The target is L-rhamnose mutarotase from Gammaproteobacteria: MGGFLVRDLLEFIRFIAMKKIAFVMQLKAGFEMEYKKRHDEIWPELVEELKSAGIEDYSIYLHRQTLQLFAVLKRTENHGMDELPQRTAMQKWWAYMADIMDTAADKSPKTTQLQPVFHLD

The starting design is a minibinder of 89 residues: QTLAERMKREVKRAALAAKNEDEMVRNVLRSLERNIDRAERREGPEGEVARELRELARIIREEDRQRQERLARAARAAANGEGPRRAAI

Here is the predicted structure of the unmutated complex.
Amino acid sequence: MGGFLVRDLLEFIRFIAMKKIAFVMQLKAGFEMEYKKRHDEIWPELVEELKSAGIEDYSIYLHRQTLQLFAVLKRTENHGMDELPQRTAMQKWWAYMADIMDTAADKSPKTTQLQPVFHLD
Amino acid sequence: QTLAERMKREVKRAALAAKNEDEMVRNVLRSLERNIDRAERREGPEGEVARELRELARIIREEDRQRQERLARAARAAANGEGPRRAAI
Repeated sequence: MGGFLVRDLLEFIRFIAMKKIAFVMQLKAGFEMEYKKRHDEIWPELVEELKSAGIEDYSIYLHRQTLQLFAVLKRTENHGMDELPQRTAMQKWWAYMADIMDTAADKSPKTTQLQPVFHLD
Repeated sequence: QTLAERMKREVKRAALAAKNEDEMVRNVLRSLERNIDRAERREGPEGEVARELRELARIIREEDRQRQERLARAARAAANGEGPRRAAI
């Protein structure tokens, strides 16, 4: 363990390395309330897997006219997101949600990655 | 302001100037090397500031090595662009 100078600089460096990620998913027509209900009842097991993967401050916003779902989250640099598809809870959630969302071949929601263009602290 | 506070500001500025994490690590290590040299000239090689900055450089290099291993493993396991989809709910 280093002194105060080392700890302060490490904390700062680790903080700015945390990455904010944004992407878009697509909800099927008629399922706005169902999407919210399922997330209000999100499985504690899935929440634990997401947090263990280094995900924080995860928010999803619905654009009602297009049914696009805008997701924003923070991810730690030591994240385990690449391993999430191998987790049973994640696979079950995707299968559960597949009837109301546009999905890829593995039943995960189709996503469009968003490019950051502005940040203000 | 103390020598330590000035050096801390310089390292933080170097970190903030980077556009990605690889550049951040390079900028921080370069700034640390300059400030270690300065601290050694002012207080000798066994001075407290120089020792602390060398320890910080060691930690950052080790964490970067671990990050590079993680990124290499992820690249072998999955195609680029699939990361955000992996957390979609």

The site has two parts. A helix near the target's N-terminus presents Leu5, Val6, Leu9, Leu10, Phe12, Ile13 and Ile16, flanked by the charged Asp8 and Arg14. The binder's three helices lie against this greasy strip and extend to the target loop that carries Glu77. The binder's C-terminal tail, residues 85 to 89, reaches into a pocket lined by the target's Phe23, Met25, His39, Tyr58, Trp93 and Trp94.

All structures and binding effects here are computed, not measured, and may be mistaken. Each variant is made from the best design so far, called the reference, and compared with it.

K8I+K12Y is predicted to impair binding severely. Both lysines sit on the binder's first helix, where they form salt bridges with the target's Asp8 and lay their long stems against Leu9 and its neighbors. Isoleucine and tyrosine can offer packing but no positive charge, and the variant cannot be placed reliably on the target. Lost charge pairing is a plausible cause, though neither mutation is tested alone. The reference stays.

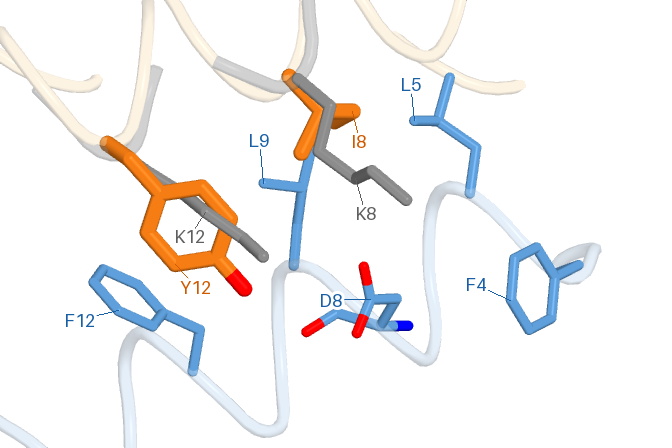
K8I+K12Y beside the target's Asp8, Leu9 and Phe12, with old side chains in gray, new ones in orange and target residues in blue. Here and below, any dashes link polar atoms that lie close in one sampled model; the discussion ignores those that don't recur across predictions.

With I59V+I60V, predicted affinity is about the same. Each mutation trims a methyl group from the third helix. Val59 still rests on the target's Leu10, and position 60 only grazes Ile13 either way, although the binder's Val28 loses its hold on Ile13. A slightly smaller hydrophobic side chain seems adequate here, but the pair is not kept.

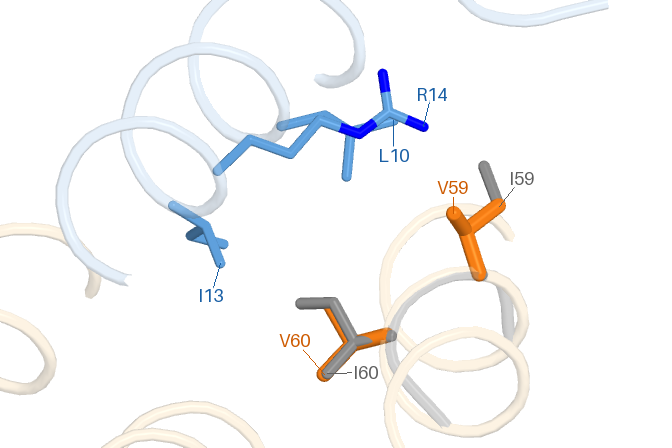
I59V+I60V near the target's Leu10, Ile13 and Arg14.

L53Q+A87N is expected to hurt badly. Leu53, on the third helix, covers the target's Leu5, while Ala87 in the tail makes a backbone hydrogen bond to Tyr58. The variant has no dependable binding pose and is dropped. Both mutations put a polar amide in greasy surroundings, where it may shed water without finding a partner, so either could be responsible.

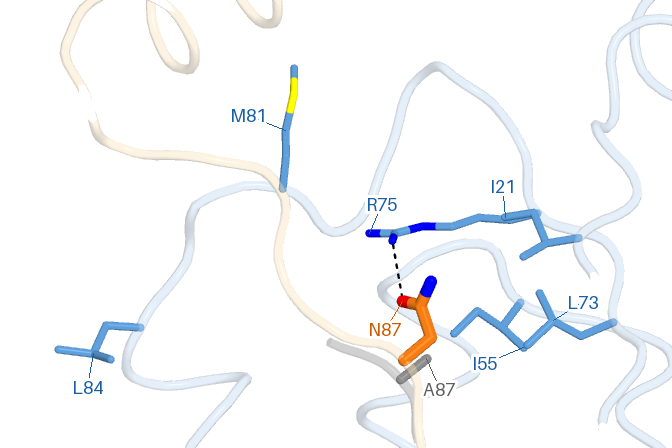
A87N among the target's Ile55, Leu73, Met81 and Leu84.

R70Y makes no appreciable difference to predicted binding. From the third helix, Arg70 forms a salt bridge with the target's Glu77 and hydrogen bonds to its backbone and to Asn78. Tyrosine instead leans on Asn78 and His79, and the binder's Glu21 stops packing on Glu77. Ring packing may roughly repay the lost polar bonds. Arg70 remains.

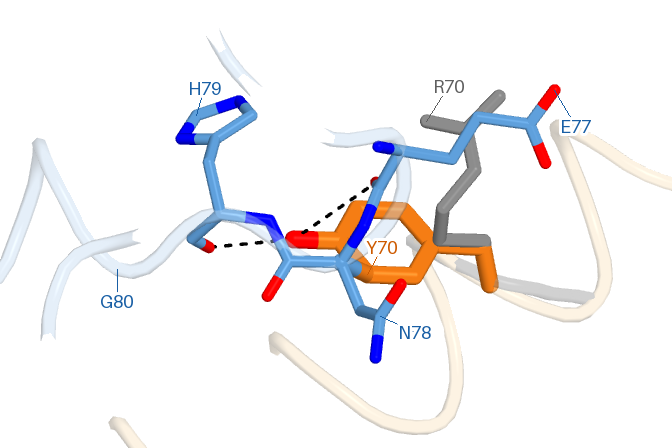
R70Y beside the target's Glu77, Asn78 and His79.

Predicted affinity decreases with K12W+L56Y+E63D, which is discarded. In the reference, Lys12 pairs with the target's Asp8, Leu56 nestles among Val6, Leu9 and Leu10, and Glu63 pairs with Arg14. No trustworthy pose emerges for the variant. Tryptophan removes a charge, tyrosine may crowd a space that fits leucine, and aspartate may be too short to reach Arg14, but these effects cannot be separated.

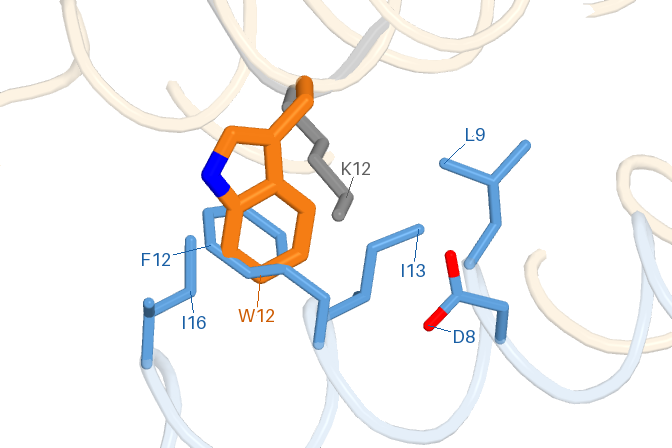
K12W near the target's Asp8, Leu9 and Phe12.

A4S is predicted to be neutral. Ala4, early in the first helix, only brushes the target's Leu5, and serine does the same. A small hydroxyl at the rim probably stays in water, with little to gain or lose. The reference is unchanged.

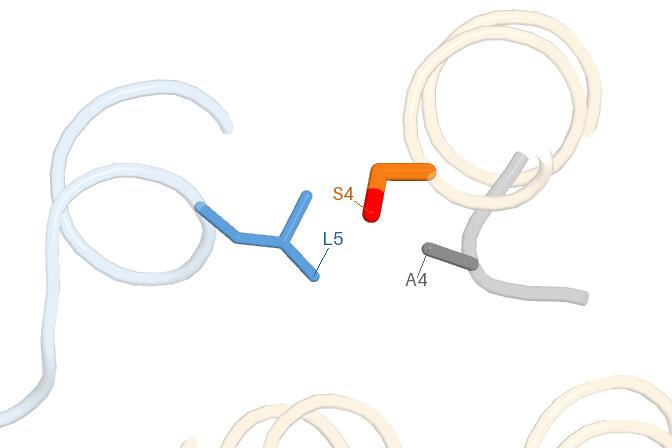
A4S next to the target's Leu5.

E52F causes a large drop in predicted affinity and is set aside. Glu52, on the third helix, lies against the target's Gly3, Leu5 and Val6 and hydrogen bonds to the backbone of Leu5. The first turn of a helix has unpaired backbone NH groups, which a carboxylate can cap. Phenylalanine cannot do this, and its bulky ring may also obstruct the end of the target helix. The variant finds no convincing position on the target.

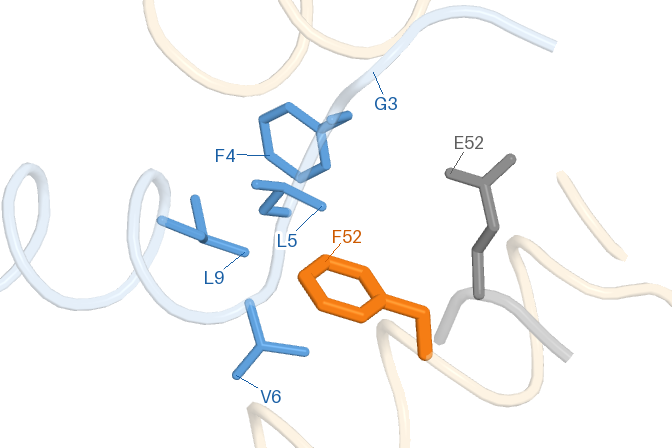
E52F by the target's Gly3, Leu5 and Val6.

R85G+R86N is expected to help. The two tail arginines rest on the target's Thr111 and Pro85, respectively. Gly85 makes only glancing contact with Trp94 and Thr111, but Asn86 hydrogen bonds to Asp82 and the backbone of Met81 while packing on Met81 and Pro85. The binder's Ile89 also picks up Met90. A shorter side chain at 86 may seat the tail more closely, though glycine's flexibility could contribute too. This variant becomes the reference.

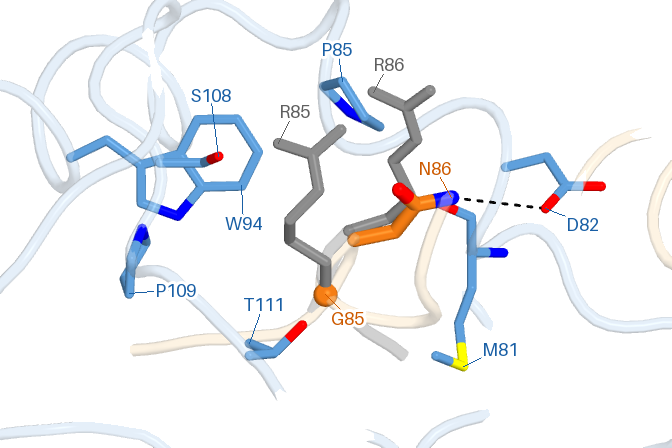
R85G+R86N with the target's Met81, Asp82, Pro85, Trp94 and Thr111.

E48R leaves predicted affinity essentially level. Neither glutamate nor arginine at this third-helix position keeps a lasting contact with the target, which probably explains why reversing the charge matters so little. The binder's Asn86 loses its packing on Met81 without evident cost. The mutation is not adopted.

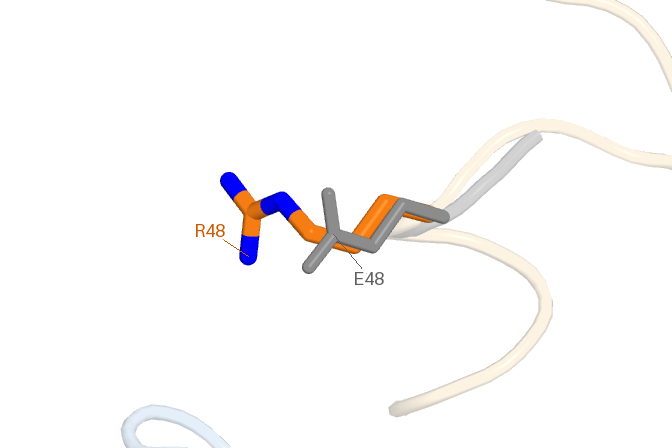
E48R, with no target residue close enough to be drawn.

For V28L, the prediction is little change. Val28, on the second helix, packs against the target's Ile13, whereas the longer leucine hardly reaches it. Contacts along the first helix also rearrange: the binder's Lys8 leaves Leu5, Asp8 and Leu9 for Phe12, Val11 gains Phe12, and Met7 meets Leu9. The extra bulk seems to shift the packing without improving it, and Val28 stays.

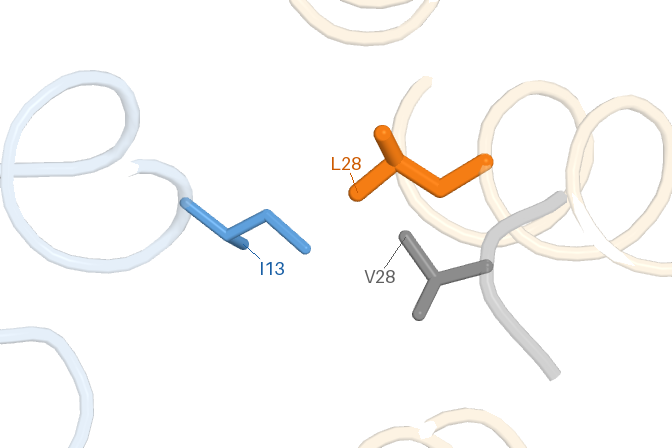
V28L next to the target's Ile13.

E52P is expected neither to help nor to hurt. Proline gives up glutamate's hydrogen bonds to the backbone of the target's Leu5 and Val6 and touches Gly2 instead, while the binder's Lys8 loses its packing on Asp8. The helix cap thus appears dispensable, which suggests that phenylalanine's trouble at this position was mainly its size. The reference keeps Glu52.

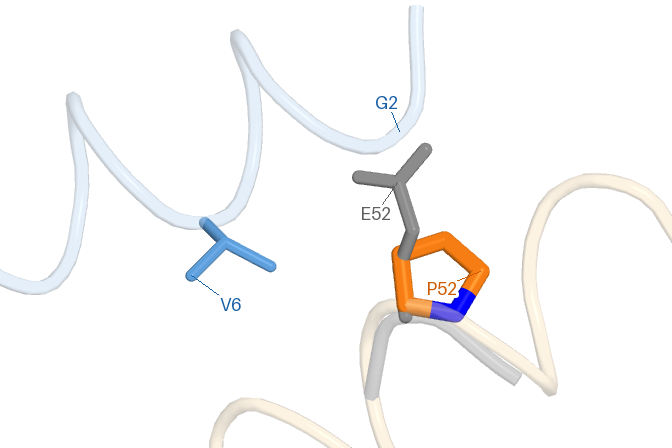
E52P near the target's Gly2 and Val6.

Predicted binding suffers greatly with E21A. Glu21, on the second helix, lies against the target's Glu77, so removing one of two neighboring negative charges might look attractive. Yet the alanine variant has no reliable pose. The contacts do not explain this, beyond the possible loss of some packing, and Glu21 is retained.

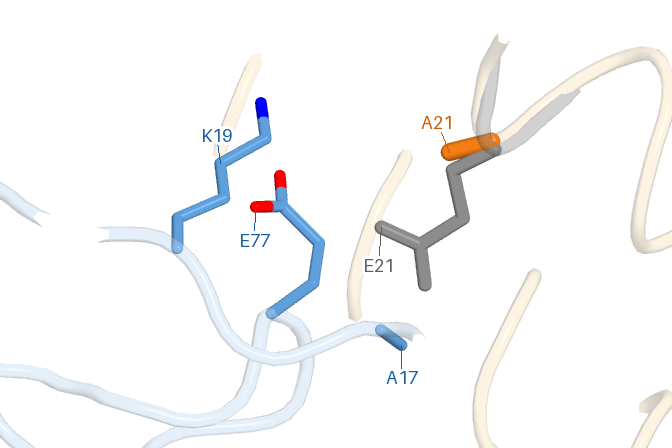
E21A near the target's Ala17, Lys19 and Glu77.

N86L increases predicted affinity. Leucine gives up asparagine's hydrogen bonds to the target's Asp82 and the Met81 backbone, and packs against Met81, Asp82 and Pro85. Elsewhere in the tail, Ala88 loses contact with Phe23 and Ile89 with Met90. Burying a hydrophobic side chain here is apparently worth more than hydrogen bonds that water could equally supply. Leu86 enters the reference.

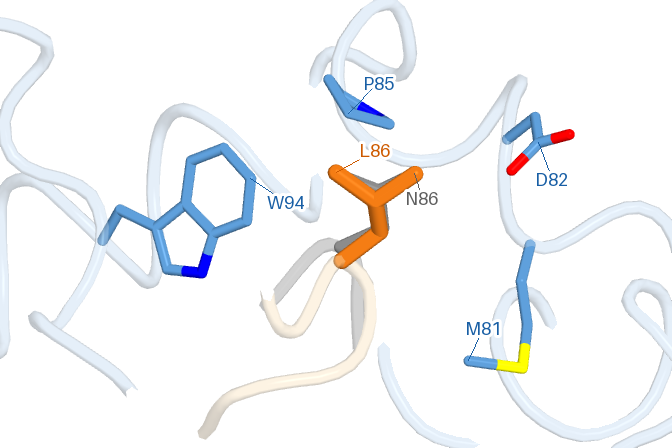
N86L against the target's Met81, Asp82 and Pro85.

A87P is predicted to improve binding. Alanine contributes only its backbone hydrogen bond to the target's Tyr58. Proline keeps that bond, which needs only its carbonyl, and fits its ring among Phe23, Ile55, Tyr58, Leu73 and Met81. The binder's Leu86 gains Gln113 and Glu52 bonds to the Gly3 backbone, while Ile89 loses its own bond to Tyr58. Proline probably fills a hydrophobic hollow and may stiffen the tail, reducing the cost of ordering it. Such a hollow would also suit the earlier asparagine poorly. The mutation is carried forward.

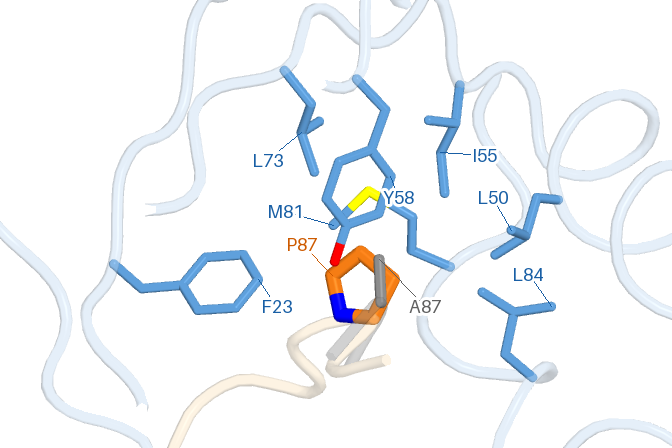
A87P among the target's Phe23, Ile55, Tyr58, Leu73 and Met81.

With M7V+E48R+G85R, predicted affinity increases. Position 7 has no persistent target contact before or after, and Arg48 gives up glutamate's faint touch on Gly2 and Gly3. Gly85 merely skims the target's Met81 and Asp82, whereas the restored arginine packs on Pro85 and forms a salt bridge with Asp106. Meanwhile, the binder's Lys8 loses its salt bridge to Asp8 and Glu52 its bond to Gly3. The new charge pair, which Arg85 lacked in the starting tail, is a plausible source of the gain, but no variant isolates it. All three mutations join the reference.

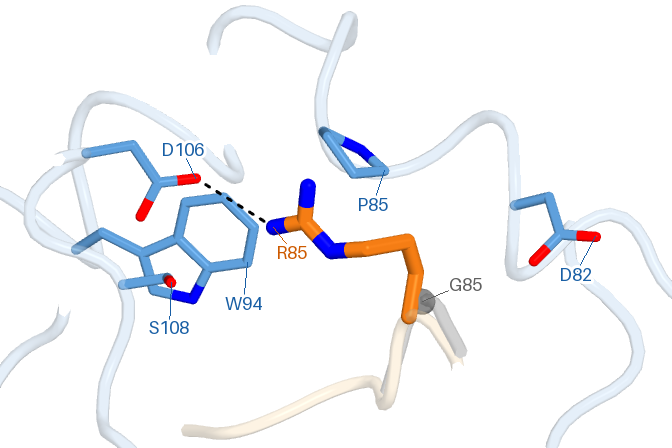
G85R near the target's Asp82, Pro85 and Asp106.

V49I+I60V has no clear effect on predicted binding. These third-helix positions sit at the fringe of the target's Leu5 and Ile13, respectively, before and after mutation. The binder's Arg70 gains packing on Asn78, but adding or removing a methyl group at such loose contacts seems to count for little. The pair is not kept.

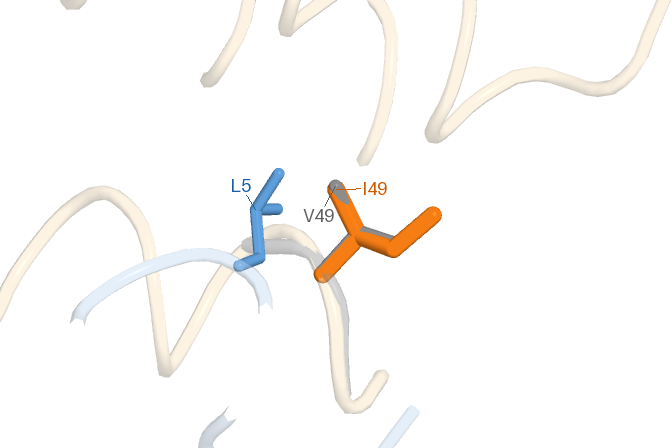
V49I near the target's Leu5.

Predicted affinity holds steady with R13Q. This first-helix position makes no sustained contact with the target as either arginine or glutamine, so its charge probably has little to do with recognition. The reference stands.

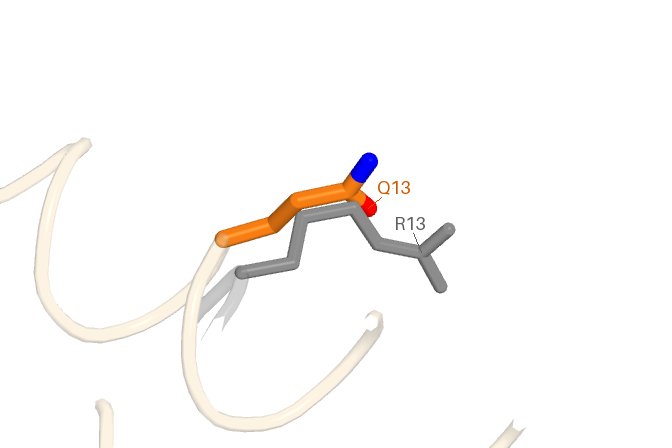
R13Q, with no target residue within drawing range.

Q1M+I60V is expected to bind about as well as the reference, and does not replace it. The binder's first residue stays clear of the target, and Val60 again only brushes Ile13. The binder's Arg70 gains packing on Asn78 while Arg67 loses a salt bridge with Glu77, suggesting some tolerance in how this loop is held.

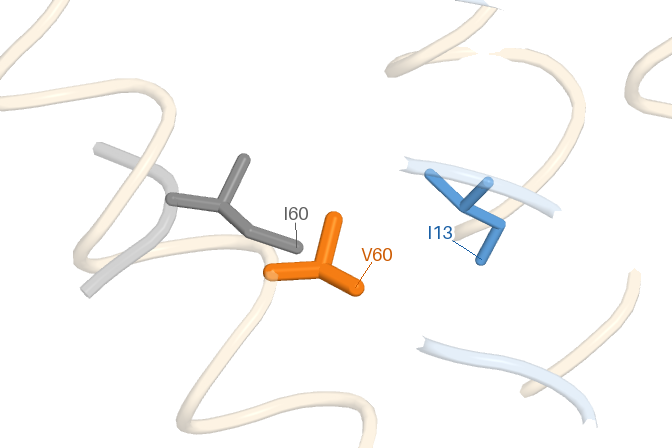
I60V beside the target's Ile13.

R6Q+D37A brings no real change in predicted affinity and is not taken up. The positions lie on the first and second helices, and neither engages the target steadily in either form. Elsewhere, the binder's Arg85 gains a backbone hydrogen bond to Asp82, while Arg67 loses its salt bridge with Glu77 and Arg70 its packing on His79. These small shifts appear to leave the balance where it was.

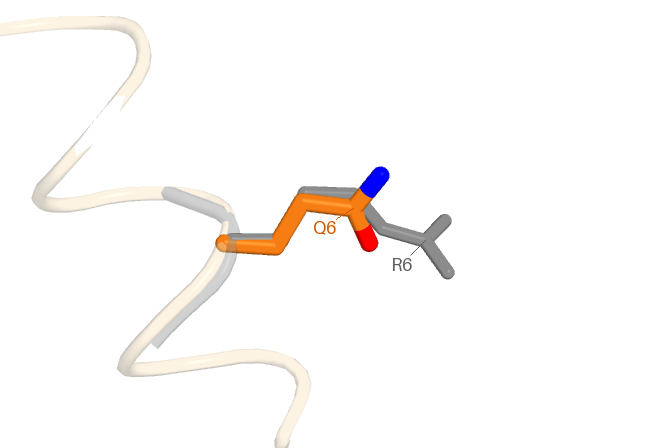
R6Q, with no target residue near enough to show.

The best design overall is the reference produced by M7V+E48R+G85R: QTLAERVKREVKRAALAAKNEDEMVRNVLRSLERNIDRAERREGPEGRVARELRELARIIREEDRQRQERLARAARAAANGEGPRLPAI

It differs from the start by M7V+E48R+R86L+A87P, since position 85 has returned to arginine. Its predicted binding is far better than the starting design's, and its interface is modelled with confidence. In this model, Leu86 lies against the target's Phe23, Thr111 and Gln113, so its exact seat is less certain than the preference for leucine.

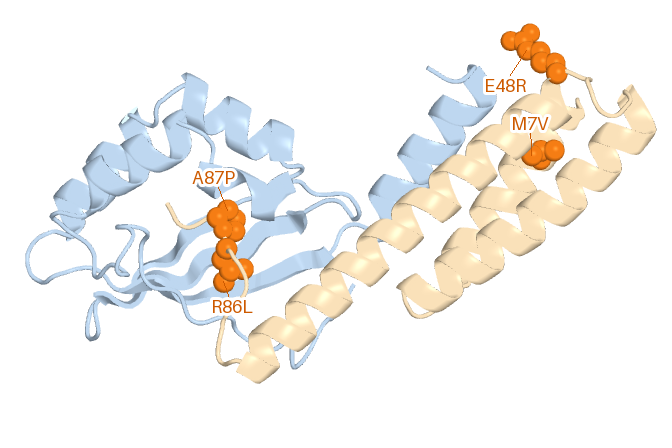
The final complex, with the target in pale blue, the binder in pale orange and side chains that differ from the start as orange spheres.

The predictions favor a binder whose tail fills the target's pocket with hydrophobic side chains. Leucine at 86 and proline at 87 have the clearest support, each having improved predicted binding alone. Arginine at 85 can pair with the target's Asp106. Ala88 and Ile89, never mutated here, anchor the tail through backbone hydrogen bonds to Trp94, His39 and Trp93, with the isoleucine also packing on Leu50, Tyr58 and Ile60.

Along the target's N-terminal helix, the predictions favor keeping the binder's nonpolar Val11, Leu16, Met24, Val28, Leu53, Leu56 and Ile59, bordered by Lys8 and Lys12 near the target's Asp8 and by Glu63 opposite Arg14. Glu21 should stay despite its like-charged neighbor, and position 52 accepts glutamate or proline but not phenylalanine. The predictions also warn against replacing both lysines with uncharged residues, putting amides at 53 and 87, and combining large rings at 12 and 56 with a shorter acid at 63, although those changes were only tried in groups. Outlying positions such as 1, 4, 6, 13 and 37 tolerate the substitutions tried and offer no predicted gain.